Designing a minibinder against a DUF2141 protein

The target is a DUF2141 domain-containing protein from Alphaproteobacteria, and the sequence used may be just one domain of it. Its binding site is a largely hydrophobic patch of strands bordered by loops and a short helix.

Target sequence: MLRTALIALVLAAGCATAPAQADETATVTVQLTGLQPQGSVMMQVFNSAEGYGSGDQLTARQIPITAASASVSFENVPPGQYAIRLFHDVNGNGQLDTNPFGIPTEPFAFSNNARGRFGPASWEDAVFTVTAGPNVHQITIPGSN

Starting binder, 70 residues: MLYDSDEDEVDAMFARMFFASDEELREIMREYGGEEFLEEGRPKLEIIREFYEEYWDVFLEMLRRRRAAA

Structure prediction before any mutation:
Amino acid sequence: MLRTALIALVLAAGCATAPAQADETATVTVQLTGLQPQGSVMMQVFNSAEGYGSGDQLTARQIPITAASASVSFENVPPGQYAIRLFHDVNGNGQLDTNPFGIPTEPFAFSNNARGRFGPASWEDAVFTVTAGPNVHQITIPGSN
Amino acid sequence: MLYDSDEDEVDAMFARMFFASDEELREIMREYGGEEFLEEGRPKLEIIREFYEEYWDVFLEMLRRRRAAA
């Protein structure tokens, strides 16, 4: 009766918004360059080879693009292995536009600036390691400038 | 531009499939005659890569023929 209330109060006090400690989580800042200043970047983040191969994203971001470069940060990220794929939705319709032959007319990119031989970049080429604390990952958008 | 070569354009065509939803991918594969590569539970990247490896030369030739016909 009284013991249950004390346990609940202790748990409530432990609900402070501050992270447990910075050295157990990461901040990942993704820096994008080579952008046309219009539309949005549609970015997908994956935290496993299996999820990457199946398209089961960990999280996604839509980043409005108003300059030739942009930066987006992910906070409280567990250390581990990650991959990113993105496209620049230049006209703002939410889709990777293609010509009648199915060839993309809007830029796309992968982490490590990986370029897939004969298709999409593999996990092995796109994967990067996130360590506790601050991490910066730069991606250059092809053919935008 | 976005692409330096015909090869890069064909590579991009297949990479685009990776951004497609599962339903869109099924429709794309049906359109291109690749339905035999679709298997339930099979990772999307594996499907696209196998289809790409078998048909890359076919699509490159197709692209080049259409450009030469101008």

The target's Arg85, Phe87, Phe108 and Phe110 lie on the strands, with the loop from Leu96 to Pro107, the loop around Phe118 and the helical Tyr52 and Gly53 surrounding them. The binder covers this site mostly with its first and third helices. All structures and binding effects here come from a prediction model, not from experiments. Each design is made from, and compared with, the best so far, which I call the working design.

The first swap is M1S, at the binder's N-terminus, where methionine only grazes the target's Gly143. It comes out ahead in the prediction and is kept. Serine brushes the target's Gly143, Ser144 and Asn145, while binder Met13 loses touch with target Ile103. A small polar residue may suit this exposed end, though such light contacts explain little.

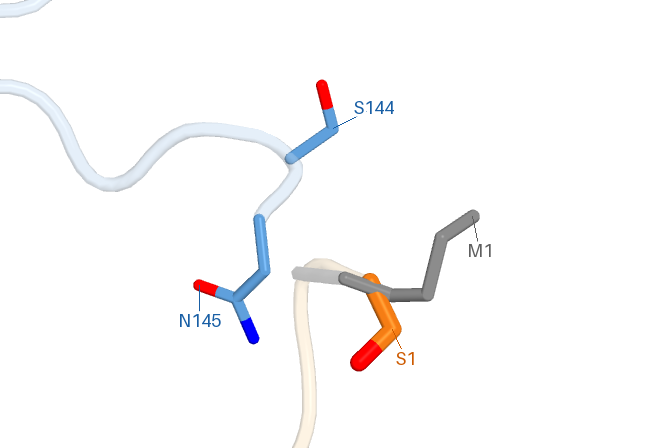
M1S beside the target's Ser144 and Asn145, with the old side chain gray, the new one orange and target residues blue. Dashes in these pictures mark polar contacts in a single prediction; only those that persist from model to model count as bonds in the text.

A15L changes an alanine in the binder's first helix that rests against the target's Phe108 and Pro120. The modelled interaction gets much weaker. Leucine reaches target Gly119 as well, but binder Phe19 leaves target Phe110, and binder Ile48 and Arg49 both let go of target Pro120. The larger side chain probably wedges the surfaces apart, so alanine stays.

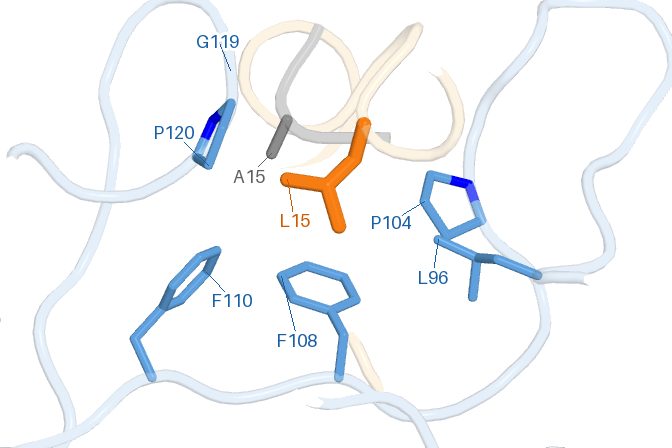
A15L among the target's Leu96, Pro104, Phe108, Phe110, Gly119 and Pro120.

Y3H alters the binder's N-terminal loop, where tyrosine lies against the target's Ile103 and Pro104 and hydrogen bonds to the Pro104 backbone. The predicted effect is negative. Histidine keeps the hydrogen bond and the Ile103 contact but no longer covers Pro104. Its smaller, more polar ring seems a poorer lid for this hydrophobic loop.

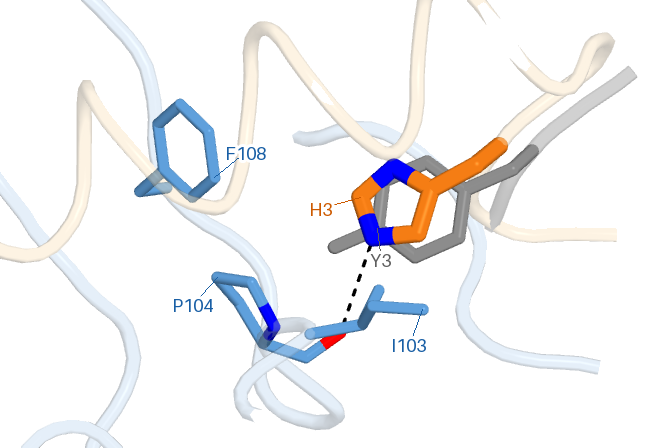
Y3H with the target's Ile103, Pro104 and Phe108.

Y52H is in the binder's third helix, where tyrosine contacts the target's Phe118 and Gly119 and hydrogen bonds to the backbone of target Arg117. This swap is predicted to boost binding and joins the working design. Histidine retains only the Phe118 contact, so the contacts do not explain the gain. A more compact ring may simply sit more easily against this loop.

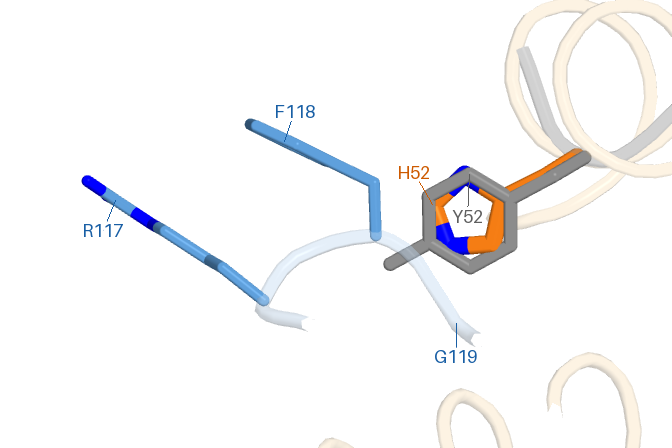
Y52H next to the target's Arg117, Phe118 and Gly119.

P43Q replaces the proline just before the binder's third helix, which lightly touches the target's Gly53 and Ser54. The design comes out far behind in the prediction. The model cannot place it on the target with confidence, so there are no new contacts to read. Proline restricts the backbone, and I suspect it positions binder Lys44 and Leu45 for their backbone hydrogen bonds to target Gly53.

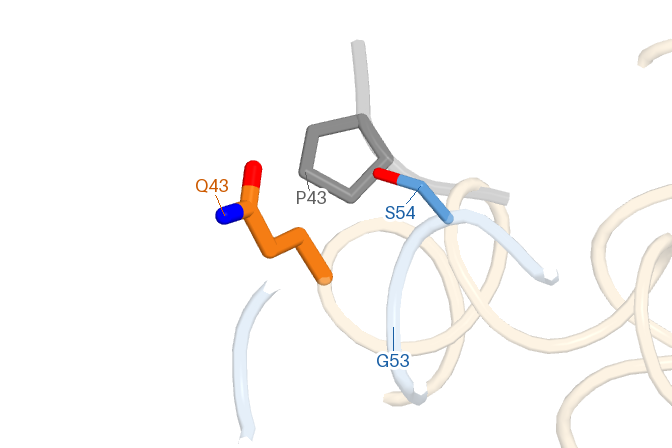
P43Q, overlaid on the earlier design's pose, with the target's Gly53 and Ser54.

F18A and M62E come together. Binder Phe18, in the first helix, touches the target's Tyr52, Arg85, Phe110 and Pro120, with a backbone hydrogen bond to Arg85, while binder Met62, in the third helix, has no consistent target contact. The modelled interaction gets stronger, and both swaps carry forward. Ala18 touches just Arg85 and Pro120, Glu62 stays off the interface, and binder Met13 regains target Ile103. Removing the ring might relieve crowding, or glutamate might favor the helix's exposed face, but neither swap can be credited separately.

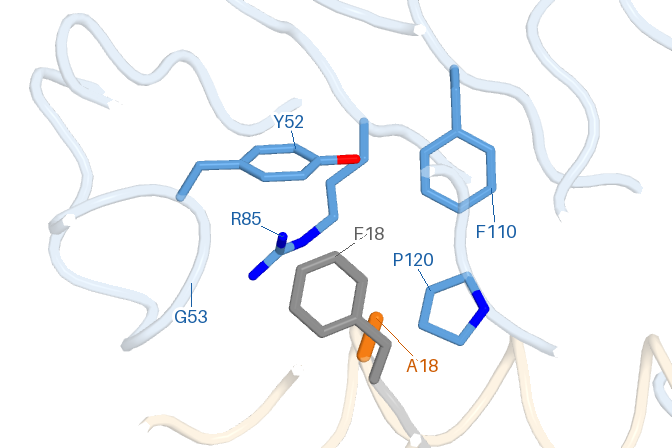
F18A with the target's Tyr52, Gly53, Arg85, Phe110 and Pro120.

Another design pairs P43N with R65A. Binder Pro43 now rests on the target's Gly53, and binder Arg65, in the third helix, makes no lasting target contact. Together the swaps are predicted to diminish binding, and both are dropped. Asparagine still meets Gly53 and Ala65 remains clear of the target, but binder Tyr32 loses its hydrogen bond to the backbone of target Phe101. Lost proline rigidity is a plausible cause, although R65A could contribute.

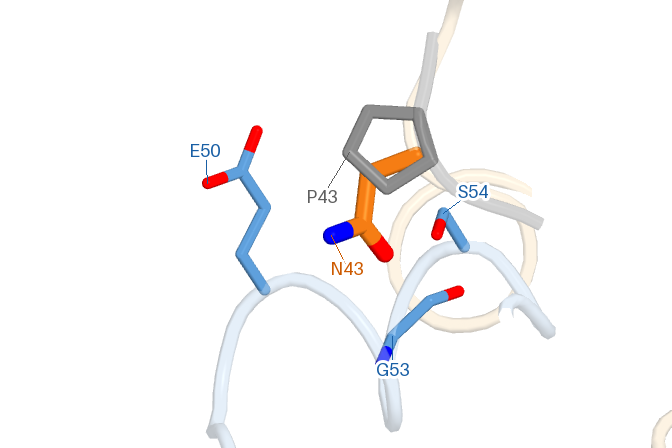
P43N near the target's Glu50, Gly53 and Ser54.

A12L enlarges an alanine in the binder's first helix that sits against the target's Pro104 and Phe108. The predicted effect is negative. Leucine keeps those partners and some new contacts appear elsewhere, but binder Leu2 comes away from the target's Thr105, Glu106 and Pro107. The extra bulk appears to displace the binder's N-terminal loop.

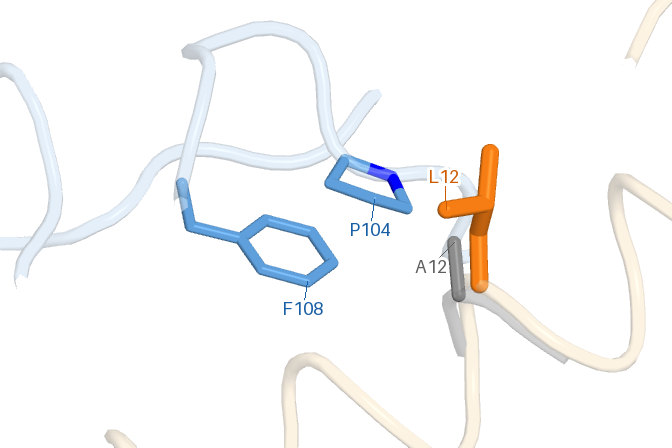
A12L against the target's Pro104 and Phe108.

E36Y changes a binder loop glutamate with no regular target partner. Predicted binding is essentially unchanged, so glutamate stays. Tyrosine finds no partner either, which probably explains the indifference. Contacts elsewhere shuffle, including loss of binder Tyr32's hydrogen bond, a reminder that such shifts need not change the outcome.

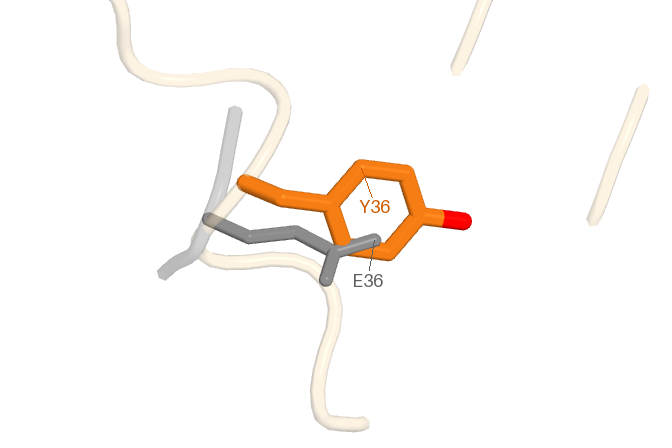
E36Y, with no target residue near enough to be drawn.

R66A shortens an arginine near the end of the binder's third helix that leans on the target's Phe101. It comes out ahead in the prediction and enters the working design. Alanine still touches Phe101. Elsewhere, binder Arg49 meets target Phe118, and binder His52 contacts target Gly119 and hydrogen bonds to its backbone, but E36Y produced those same shifts without benefit. More likely, a small, helix-friendly methyl suits the phenyl ring better than a long charged chain does.

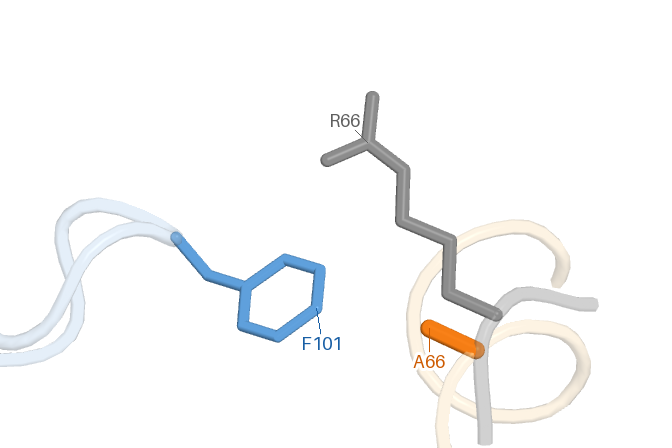
R66A beside the target's Phe101.

R16K is in the binder's first helix, where arginine lies along the target's Thr98 and Pro104 and hydrogen bonds to the backbone of target Gly102. The predicted effect is strongly negative. Lysine keeps the charge and touches the target's Leu96, Thr98 and Pro104, but the Gly102 bond is gone, as is binder Tyr32's bond to target Phe101. Arginine's reach and flat, hydrogen-bonding guanidinium probably hold this loop in a way lysine cannot.

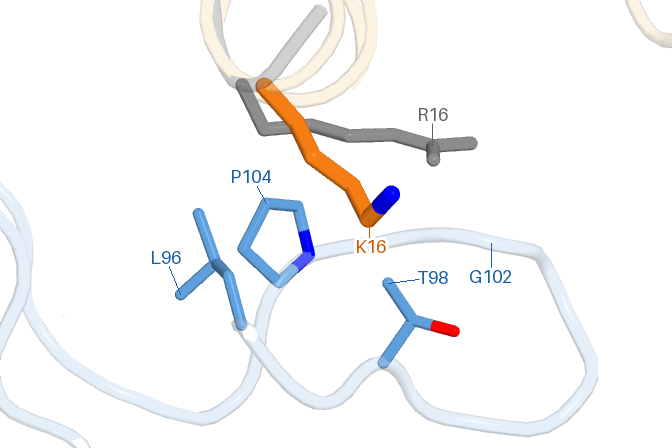
R16K with the target's Leu96, Thr98, Gly102 and Pro104.

R49K makes the same exchange in the binder's third helix, where arginine rests on the target's Phe118. The design comes out about level in the prediction, and arginine is retained. Lysine makes the same contact, suggesting that either long, positively charged chain can lie against this ring.

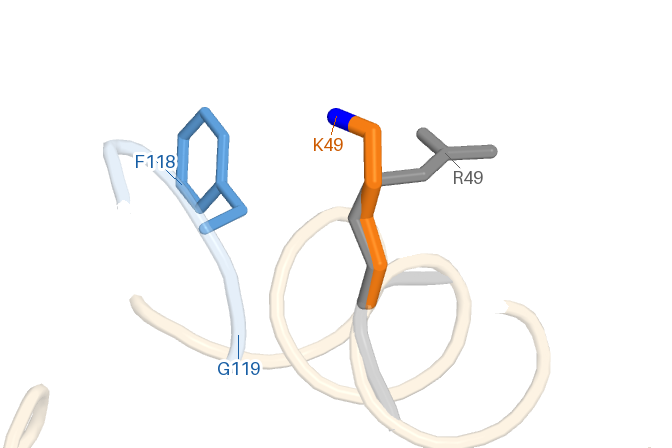
R49K by the target's Phe118 and Gly119.

R49N puts a short, neutral amide in place of that same arginine on target Phe118. The modelled interaction gets weaker. Asparagine only skims the target's Phe118 and Pro120, and binder His52 gives up target Gly119, bonding to the Phe118 backbone instead. Given the lysine result, length, positive charge or both seem to matter here.

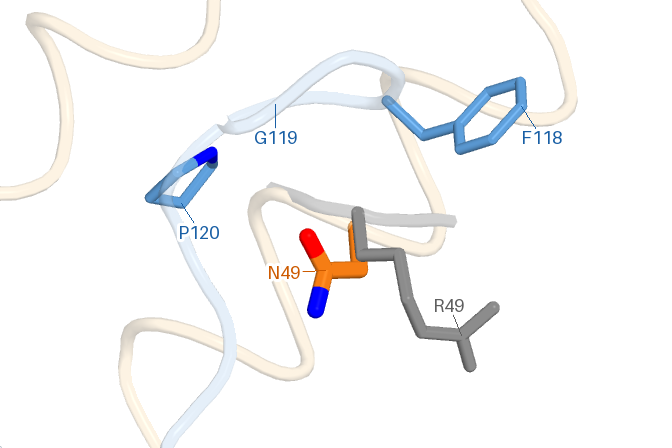
R49N with the target's Phe118, Gly119 and Pro120.

P43R places arginine where the binder's proline meets target Gly53. It is predicted to diminish binding sharply, and no reliable arrangement of the complex emerges. Every design lacking Pro43 has fallen behind, whether the replacement is neutral or charged, which points to the proline's backbone constraint as the useful feature.

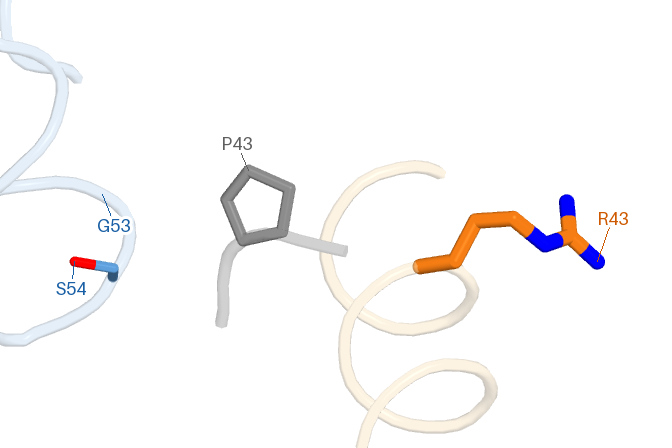
P43R, overlaid on the earlier design's pose, with the target's Gly53 and Ser54.

H52Y restores the binder's original tyrosine, replacing a histidine that now touches the target's Phe118 and Gly119 and hydrogen bonds to the Gly119 backbone. The design comes out behind in the prediction. Tyrosine touches both residues but lacks that bond. Binder Glu53 and Trp56 also leave target Phe118, and binder Asp8 loses its salt bridge to target Arg115. Histidine is thus favored in both backgrounds, perhaps because its smaller ring lets this loop settle closer.

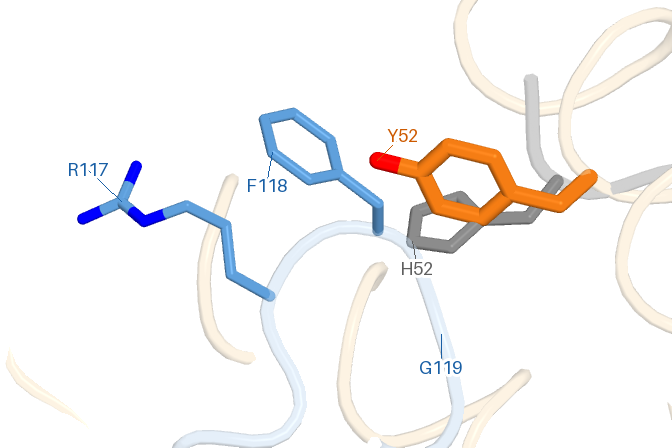
H52Y with the target's Arg117, Phe118 and Gly119.

E9Q removes the charge from a glutamate in the binder's first helix that contacts the target's Ile103. The predicted effect is negative. Glutamine keeps that contact, yet the salt bridge from binder Asp8 to target Arg115 disappears, along with binder Arg49's contact with target Phe118 and binder His52's bond to target Gly119. Nothing local explains this, though the charge may help position the helix.

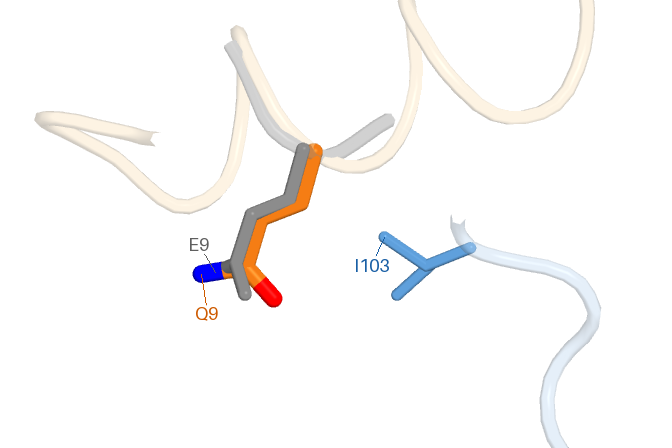
E9Q beside the target's Ile103.

Y3M puts a flexible chain in place of the binder tyrosine that covers the target's Ile103 and Pro104 and bonds to the Pro104 backbone. The modelled interaction gets far weaker. Methionine makes no stable target contact, and binder Leu2 also loses the target's Thr105, Glu106 and Pro107. Since histidine kept a partial hold and cost less, a ring here probably anchors the N-terminal loop, with tyrosine the best fit of those tried.

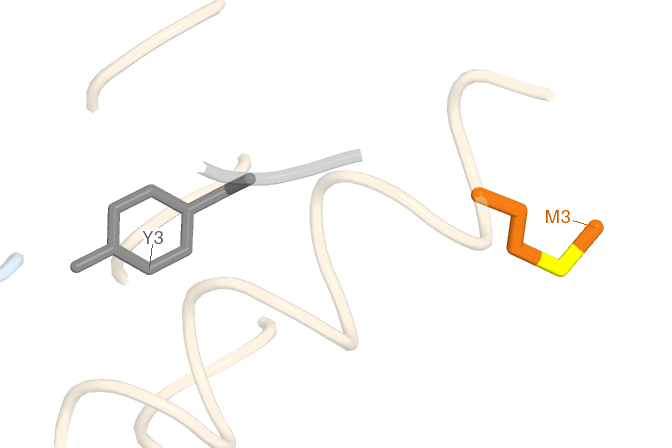
Y3M, with the old binder overlaid on the new pose and no target residue near enough to be drawn.

The best design overall carries M1S, F18A, Y52H, M62E and R66A. It comes out far ahead of the starting binder in the prediction, and its interface is modelled with confidence.

Final binder: SLYDSDEDEVDAMFARMAFASDEELREIMREYGGEEFLEEGRPKLEIIREFHEEYWDVFLEELRRARAAA

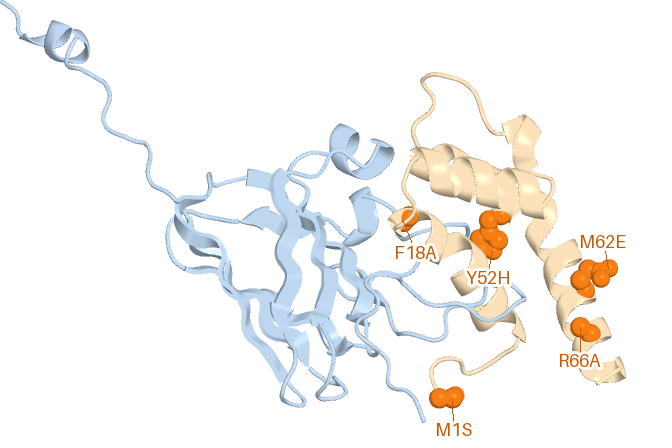
The whole final complex, with the target pale blue, the binder pale orange and side chains that differ from the start as orange spheres.

For this target, the predictions favor a close fit over added bulk. Along the target loop from Phe101 to Pro107, they favor binder Tyr3 for its ring and hydrogen bond, Arg16 for its bond to the backbone, glutamate at binder position 9 and alanine at 66. Binder positions 12 and 15, facing target Phe108, do better with alanine than leucine. Binder Phe19 occupies the hydrophobic patch around the target's Phe87, Leu96 and Phe108, though it was never varied.

At the target's Phe118 loop, the predictions favor a compact histidine at binder position 52 and a long basic side chain at 49. By target Gly53, they favor keeping binder Pro43, just before the backbone hydrogen bonds of Lys44 and Leu45. Serine suits the binder's N-terminus, and its Ala18 and Glu62 are supported only as a pair. The changes to avoid are crowding the first helix's contact face, replacing the proline, removing the tyrosine ring at position 3, and assuming that lysine can stand in for an arginine that hydrogen bonds to the target's backbone.